The target is 8-oxo-dGTP diphosphatase from Streptomyces.

Target sequence: MDDLARTAAQDGIEKIVVGAVIASEDGKVLLLHRPADDYLGGLWELPSGGVEPGEGLLDALGREVAEETGLTVTEVGTYLGHFDYRSGSGRRTRQHNFTASVTGQTVTLSEHDAHMWADNGQQDQVSSAVQAVLGIWRQTCPRQVRSPSTQRNA

Starting minibinder sequence: SLEARKEEYREDIRAHREDLEANGETGTPNYKQVLEEERKLERATTEEEARDIGHFALDNRAVLKAFRRERAARAAQ

Structure prediction before any mutation:
Amino acid sequence: MDDLARTAAQDGIEKIVVGAVIASEDGKVLLLHRPADDYLGGLWELPSGGVEPGEGLLDALGREVAEETGLTVTEVGTYLGHFDYRSGSGRRTRQHNFTASVTGQTVTLSEHDAHMWADNGQQDQVSSAVQAVLGIWRQTCPRQVRSPSTQRNA
Amino acid sequence: SLEARKEEYREDIRAHREDLEANGETGTPNYKQVLEEERKLERATTEEEARDIGHFALDNRAVLKAFRRERAARAAQ
Repeated sequence: MDDLARTAAQDGIEKIVVGAVIASEDGKVLLLHRPADDYLGGLWELPSGGVEPGEGLLDALGREVAEETGLTVTEVGTYLGHFDYRSGSGRRTRQHNFTASVTGQTVTLSEHDAHMWADNGQQDQVSSAVQAVLGIWRQTCPRQVRSPSTQRNA
Repeated sequence: SLEARKEEYREDIRAHREDLEANGETGTPNYKQVLEEERKLERATTEEEARDIGHFALDNRAVLKAFRRERAARAAQ
């Protein structure tokens, strides 16, 4: 945490966010839709949210996924890098992204107005930053996500 | 200079790669990512590009360290 805080301060980062790549068995990724009248409305994004004071990254990820989707994170897997953006309050924000395993696929939304389990073609509806995260994920987990023939759930 | 900047970040990224190797993590997505960072740094053509790659790599290392600490703490429960 101290190293992250020091680097964040050097880069002018005011807020840390964690984001989750949650994949189904057939390689689809959970995306959430921001309401059109919200800041950055109309974009699809990863489940994500701010790290609270004194909170670890893994705990923050589990909490935010549960709050936004109702899904329970059972395992946080691989780090997929970060990207920076400005939040609705204007704060420079750094989002660190991870793969996450969950129980079930039934999504209950709170702040977002839609969700989808997006295939590769549908994943182009996210920002270029999120597209890069998904690219890293596809590069680093080809055997798990892209099983032979993907015509069956495995 | 660009070359001096690259050398500084190259050393940092190499240290991260060596840490992953020492911890037996060469078969991981994180290791593949570090190799890509090394490749991207060598192709960088501006100091800004090299700095962006270097800062990204340093943050990834710091996050990985925090992630390992948290995972180890959970396993020790």

All structures and binding changes described here are computed predictions, not experimental observations.

## Candidate 1: I13V+K65D

Q: Which way does I13V+K65D shift the binder's affinity for the target?

A: Sharply upward, in the prediction. That is surprising, because binder Lys65 forms a salt bridge with target Asp3, and Asp65 puts two negative charges close together. Binder position 13 has no steady target contact before or after. Hydrogen bonds appear from binder Asn30 to the target's Tyr79 backbone and from binder Asp59 to target Thr7. These may help, but neither mutation can be credited alone. Both carry forward.

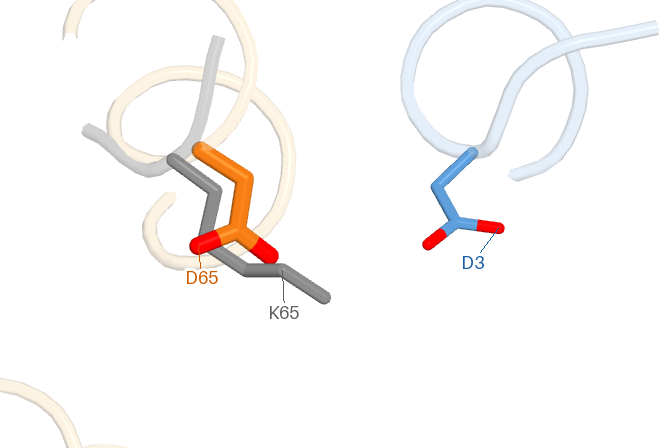
K65D beside target Asp3, with the old side chain in gray, the new one in orange and the target residue in blue. Only one of the repeated predictions is pictured each time, with dashes for its possible hydrogen bonds; the text follows the consensus of the predictions, so the two can differ.

## Candidate 2: K32D+E70R

Q: Does K32D+E70R loosen the binder's hold?

A: Yes, the predicted hold is far weaker, and the pair is dropped. Binder Glu70 rests against target Gly56, Leu57 and Leu58, hydrogen bonding to both leucines' backbones, while binder Lys32 only grazes target Gln139. Those leucines begin a helix, where exposed backbone NH groups probably suit glutamate better than arginine. The variant cannot be placed reliably, so its contacts are unknown.

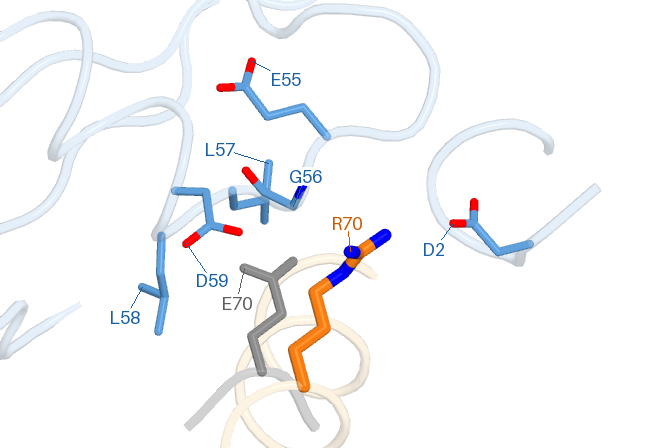
E70R laid onto the earlier design's pose, near target Gly56, Leu57 and Leu58.

## Candidate 3: F67Q

Q: Where does F67Q land relative to the best design so far?

A: Far below it in predicted binding, so Phe67 stays. This binder ring lies against target Leu58, Val76, Gly77 and Phe98, a largely hydrophobic patch. With glutamine, no convincing bound arrangement emerges, plausibly because a polar amide cannot replace the ring's broad, greasy surface.

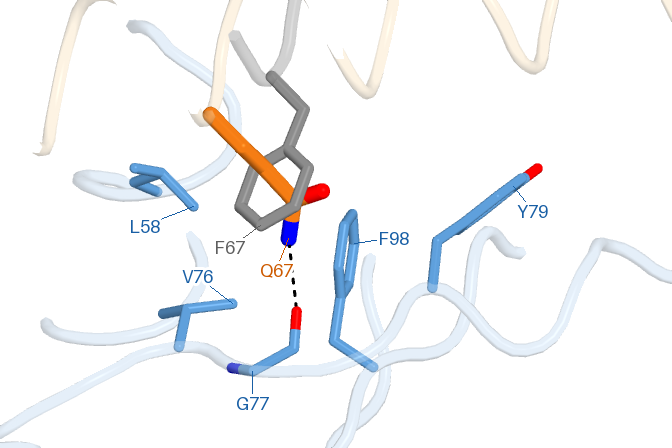
F67Q with target Leu58, Val76, Gly77, Tyr79 and Phe98.

## Candidate 4: N30L+V63F

Q: Should N30L+V63F bind worse than the best design so far?

A: Yes, it is predicted to bind far worse and is set aside. Leucine cannot make binder Asn30's side-chain hydrogen bond to the target's Tyr79 backbone. Phenylalanine may also overfill the space binder Val63 occupies among target Leu4, Tyr79 and His96. The modelled complex is too uncertain to confirm either idea.

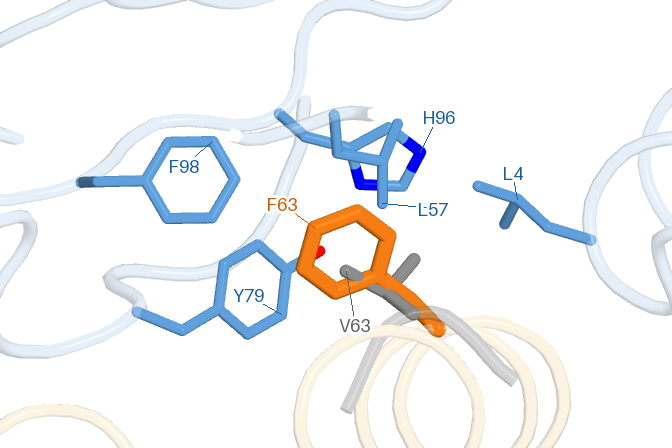
V63F among target Leu4, Tyr79, His96 and Phe98.

## Candidate 5: L58H+R71M

Q: Does L58H+R71M damage the interface?

A: Yes, computed binding suffers badly, and neither mutation stays. Binder Arg71 forms a salt bridge with target Glu75, which neutral methionine cannot replace, while binder Leu58 merely brushes target Thr7 and Gln10. The lost charge is a reasonable suspect, but the mutations come together and yield no dependable bound structure.

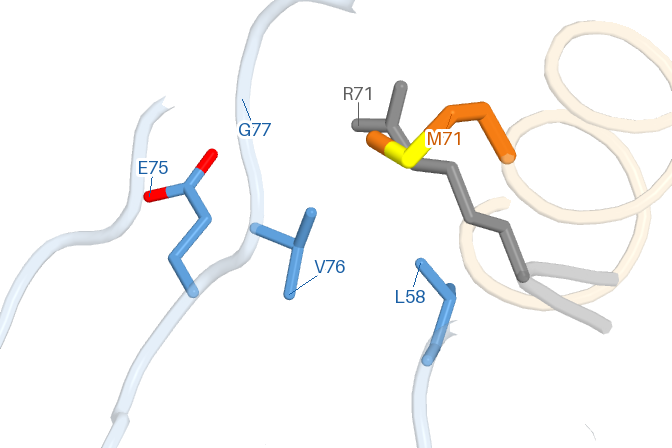
R71M near target Glu75, Val76 and Gly77.

## Candidate 6: N30I

Q: In which direction does N30I move affinity?

A: Upward, according to the prediction, and Ile30 carries forward. The binder trades a hydrogen bond to the target's Tyr79 backbone for packing against the same residue, so a nonpolar contact seems to pay better here. This points toward V63F as the trouble in candidate 4, although leucine's different shape could also matter.

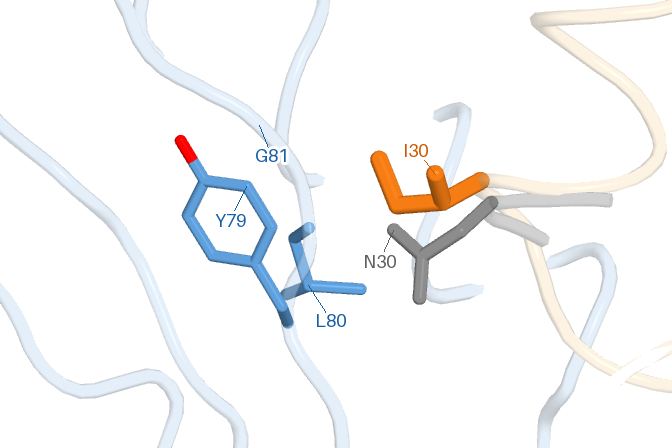
N30I beside target Tyr79, Leu80 and Gly81.

## Candidate 7: D59E

Q: Does D59E reduce the binder's grip on the target?

A: Yes, the modelled grip is much weaker, so Asp59 stays. This binder residue hydrogen bonds to target Thr7 and His82 and forms a salt bridge with target Arg94. Glutamate keeps the bridge but loses those hydrogen bonds and approaches the like charge of target Asp11. One extra carbon appears to misplace the carboxylate.

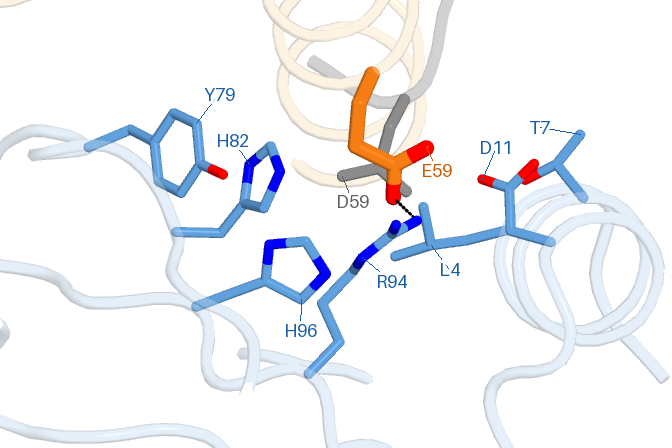
D59E with target Thr7, Asp11, His82 and Arg94.

## Candidate 8: A62D+A66V

Q: How does A62D+A66V compare with the best design so far?

A: It falls far below in predicted binding and is discarded. Binder Ala62 nestles against target Asp3 and Leu4. Aspartate there gains a hydrogen bond to target Thr7 but brings negative charge beside Asp3. Binder Val66 adds packing with target Met1 and Leu57, where alanine made little contact. Repulsion may outweigh these gains, though valine could contribute to the decline.

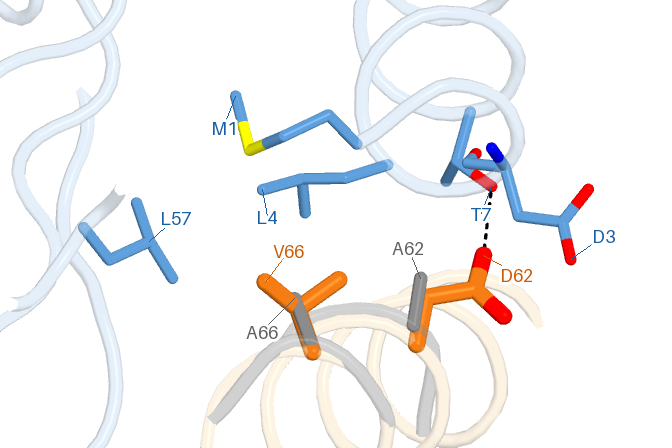
A62D+A66V near target Met1, Asp3, Leu4, Thr7 and Leu57.

## Candidate 9: L58V+N60M

Q: Would L58V+N60M be a weaker binder than the best design so far?

A: Yes, it is expected to be far weaker and is not kept. Binder position 58 loses its faint contact with target Thr7 and Gln10, while binder Met60 meets target Tyr79, as asparagine did. The whole binder shifts, and its Pro29 leaves target Thr78, Ile136 and Thr140. That loss may outweigh new contacts around Tyr79.

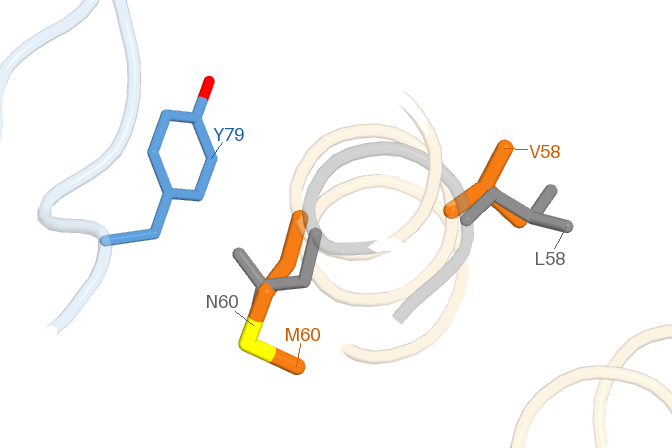
L58V+N60M with target Tyr79, the old binder laid onto the new pose.

## Candidate 10: R69D+R74M

Q: Is R69D+R74M harmful to the interface?

A: Yes, predicted binding drops steeply, so both arginines stay. Binder Met74 still touches target Leu58 but gives up arginine's salt bridge with target Asp59. Binder position 69 loses a glancing contact with target Met1, and binder His55 lets go of target Gln10. The missing salt bridge is a plausible cause, though it is not tested alone.

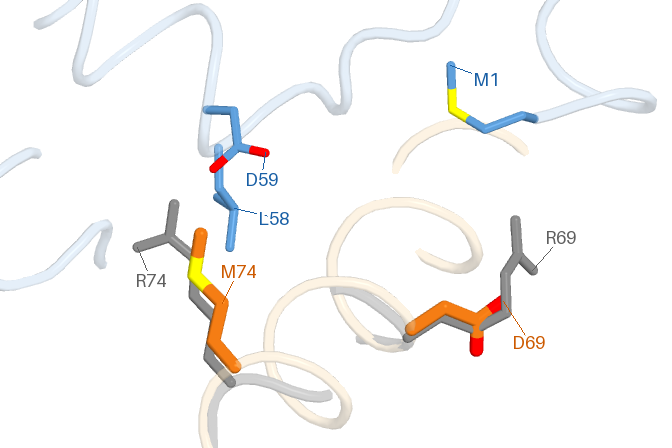
R69D+R74M with target Met1, Leu58 and Asp59.

## Candidate 11: H55T+D59N

Q: Which way does affinity go with H55T+D59N?

A: Far downward in the prediction, and the pair is dropped. Binder His55 hydrogen bonds to target Gln10 and Asp11, whereas the shorter threonine scarcely reaches Asp11. Binder Asn59 hydrogen bonds to target Asp11 and Arg94 but loses aspartate's salt bridge and its bonds to Thr7 and His82. Either change could upset this polar network.

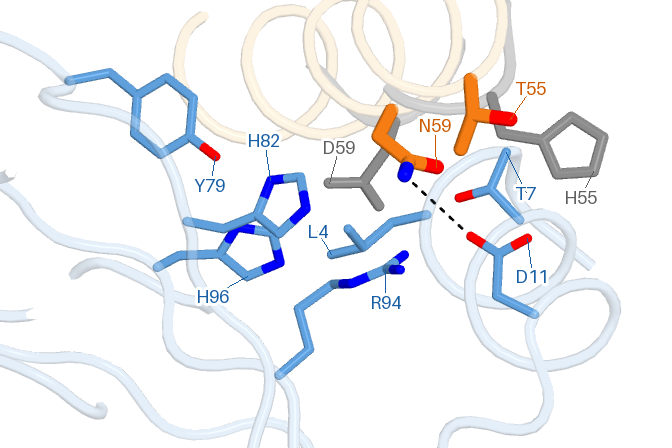
H55T+D59N near target Thr7, Asp11, His82 and Arg94.

## Candidate 12: R39E

Q: Does R39E weaken the binder's hold?

A: No, the predicted hold is about the same, and the best design so far keeps Arg39. Neither side chain at this position on the binder's second helix makes lasting contact with the target, which probably explains why reversing the charge matters so little.

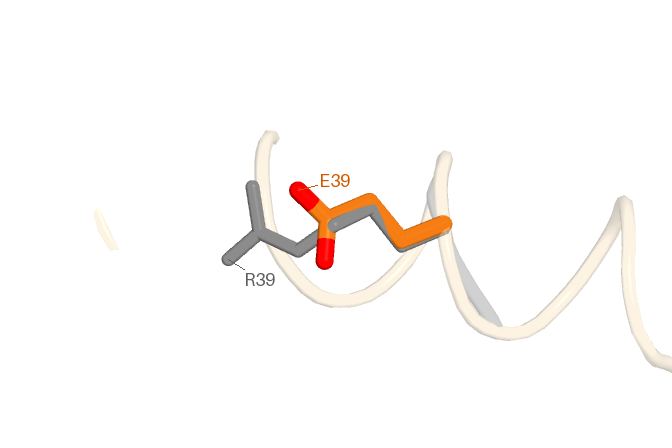
R39E, with no target residue close enough to draw.

## Candidate 13: P29Q+R71K

Q: Where does P29Q+R71K stand against the best design so far?

A: Below it in computed binding, so it is left behind. Binder Pro29 fits against target Thr78, Leu80, Ile136 and Thr140. Of these, glutamine retains only Ile136, while adding a hydrogen bond to target Gln139. Binder Lys71 preserves the salt bridge with target Glu75, making the lost proline packing the likelier explanation.

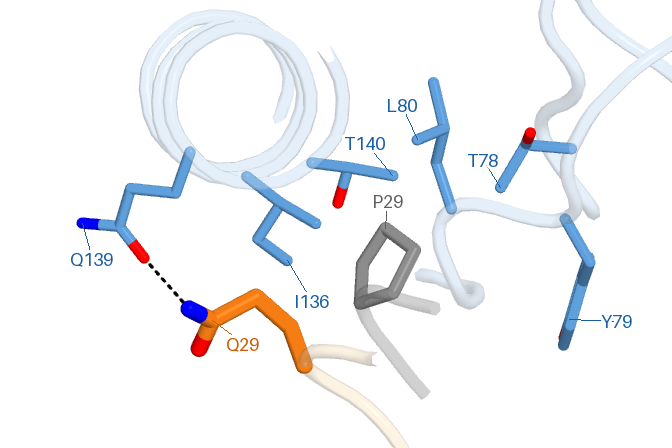
P29Q among target Thr78, Leu80, Ile136, Gln139 and Thr140.

## Candidate 14: E37D+D65K

Q: Should E37D+D65K bind less well than the best design so far?

A: No, it is predicted to bind better, and both mutations carry forward. Binder Lys65 returns, replacing the like-charge pairing at target Asp3 with a salt bridge. Binder position 37 has no steady target contact either way. Lysine is the probable contributor, which suggests candidate 1 gains despite K65D, although position 65 never changes alone.

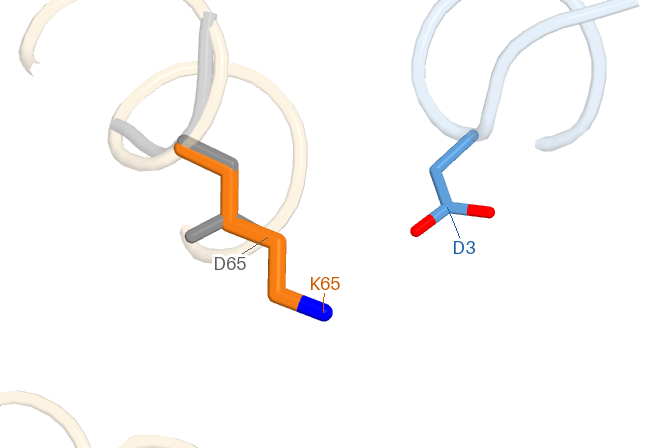
D65K beside target Asp3.

## Candidate 15: D59E

Q: With binder Lys65 restored, does D59E damage the interface?

A: Yes, predicted binding suffers, and aspartate stays again. This time binder Glu59 keeps the hydrogen bond to target Thr7 along with the Arg94 salt bridge. It still loses the hydrogen bond to target His82 and sits near target Asp11, supporting the idea that length matters here.

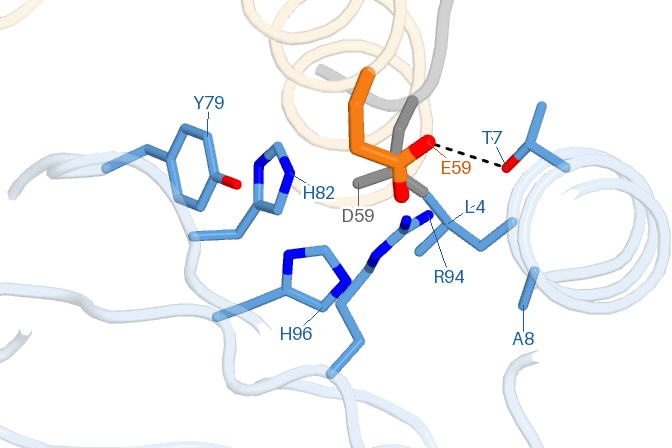
D59E with target Thr7, His82, Arg94 and His96.

## Candidate 16: V13L+F56R

Q: In which direction does V13L+F56R shift affinity?

A: Neither: predicted affinity is about unchanged, and the pair is not adopted. Binder position 13 still makes no steady target contact. Binder Phe56 leans on target His82, while arginine finds no regular partner. The ring's contact therefore looks dispensable, unless Leu13 compensates for it.

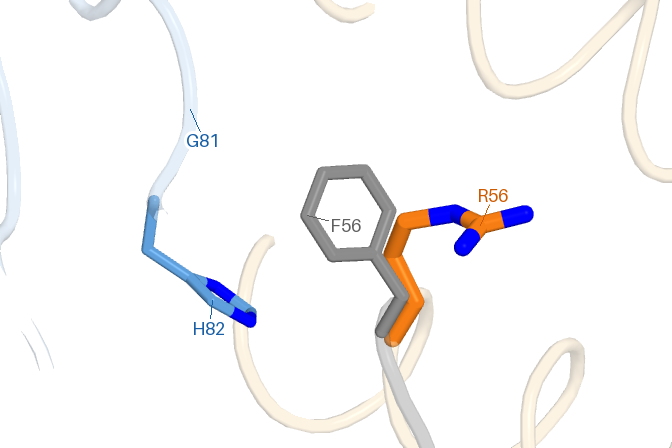
F56R near target Gly81 and His82.

## Candidate 17: I30V+L64F

Q: Does I30V+L64F lessen the binder's grip?

A: Yes, the computed grip is greatly reduced, and neither mutation stays. Binder Ile30 and Leu64 both press against target Tyr79, but the smaller Val30 and bulkier Phe64 only skim the target. The binder shifts, and its Pro29 loses target Thr78, Leu80 and Ile136. Shape seems to count here as well as hydrophobicity.

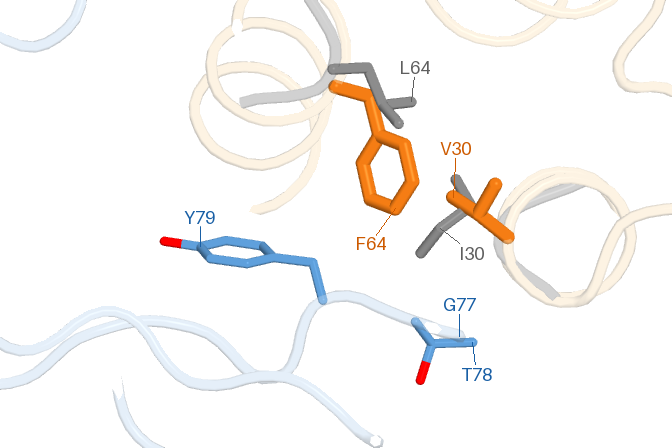
I30V+L64F near target Gly77, Thr78 and Tyr79, the old binder laid onto the new pose.

## Candidate 18: N60F

Q: Where does N60F land relative to the best design so far?

A: Below it in predicted binding, so Asn60 stays. This binder residue contacts target Tyr79, and phenylalanine extends that reach to Leu80 and Gly81. Meanwhile, binder Pro29 loses target Thr78, Leu80 and Ile136. The larger ring may gain its contacts at the expense of more useful ones.

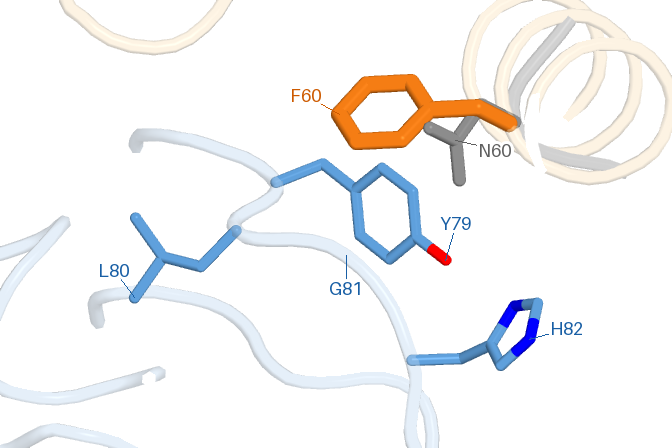
N60F beside target Tyr79, Leu80, Gly81 and His82.

## What this target wants

The best design overall is candidate 14, which differs from the start by I13V+N30I+E37D and is predicted to bind far better.

Final sequence: SLEARKEEYREDVRAHREDLEANGETGTPIYKQVLEDERKLERATTEEEARDIGHFALDNRAVLKAFRRERAARAAQ

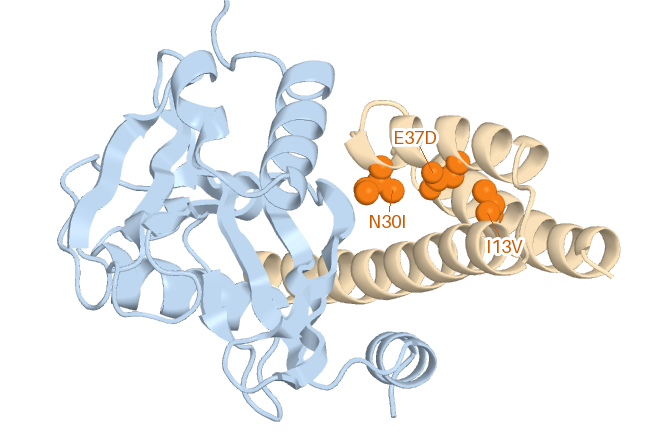
The final complex, with the target in pale blue, the binder in pale orange and side chains that differ from the start as orange spheres.

The predictions favor a closely fitted hydrophobic center. Binder Phe67 covers target Leu58, Val76 and Phe98, while the aliphatic Ile30, Val63 and Leu64 gather around target Tyr79. The binder's compact Pro29 meets target Thr78, Leu80, Ile136 and Thr140. Single mutations support Phe67 and Ile30, while evidence for the others comes from pairs.

Around that center, the predictions favor precisely placed polar groups, most clearly the short, acidic binder Asp59 facing target Thr7, His82 and Arg94. Paired mutations also point to binder His55 for target Gln10 and Asp11, binder Glu70 for the target's Leu57 and Leu58 backbone, and positive charges at binder positions 65, 71 and 74, near target Asp3, Glu75 and Asp59 respectively.

The modelled results argue against lengthening binder Asp59, swapping Phe67 for a polar amide or adding bulk at position 60. More tentatively, they discourage aromatic rings at binder positions 63 and 64, negative charge at 62, and changes that pull Pro29 away from its patch.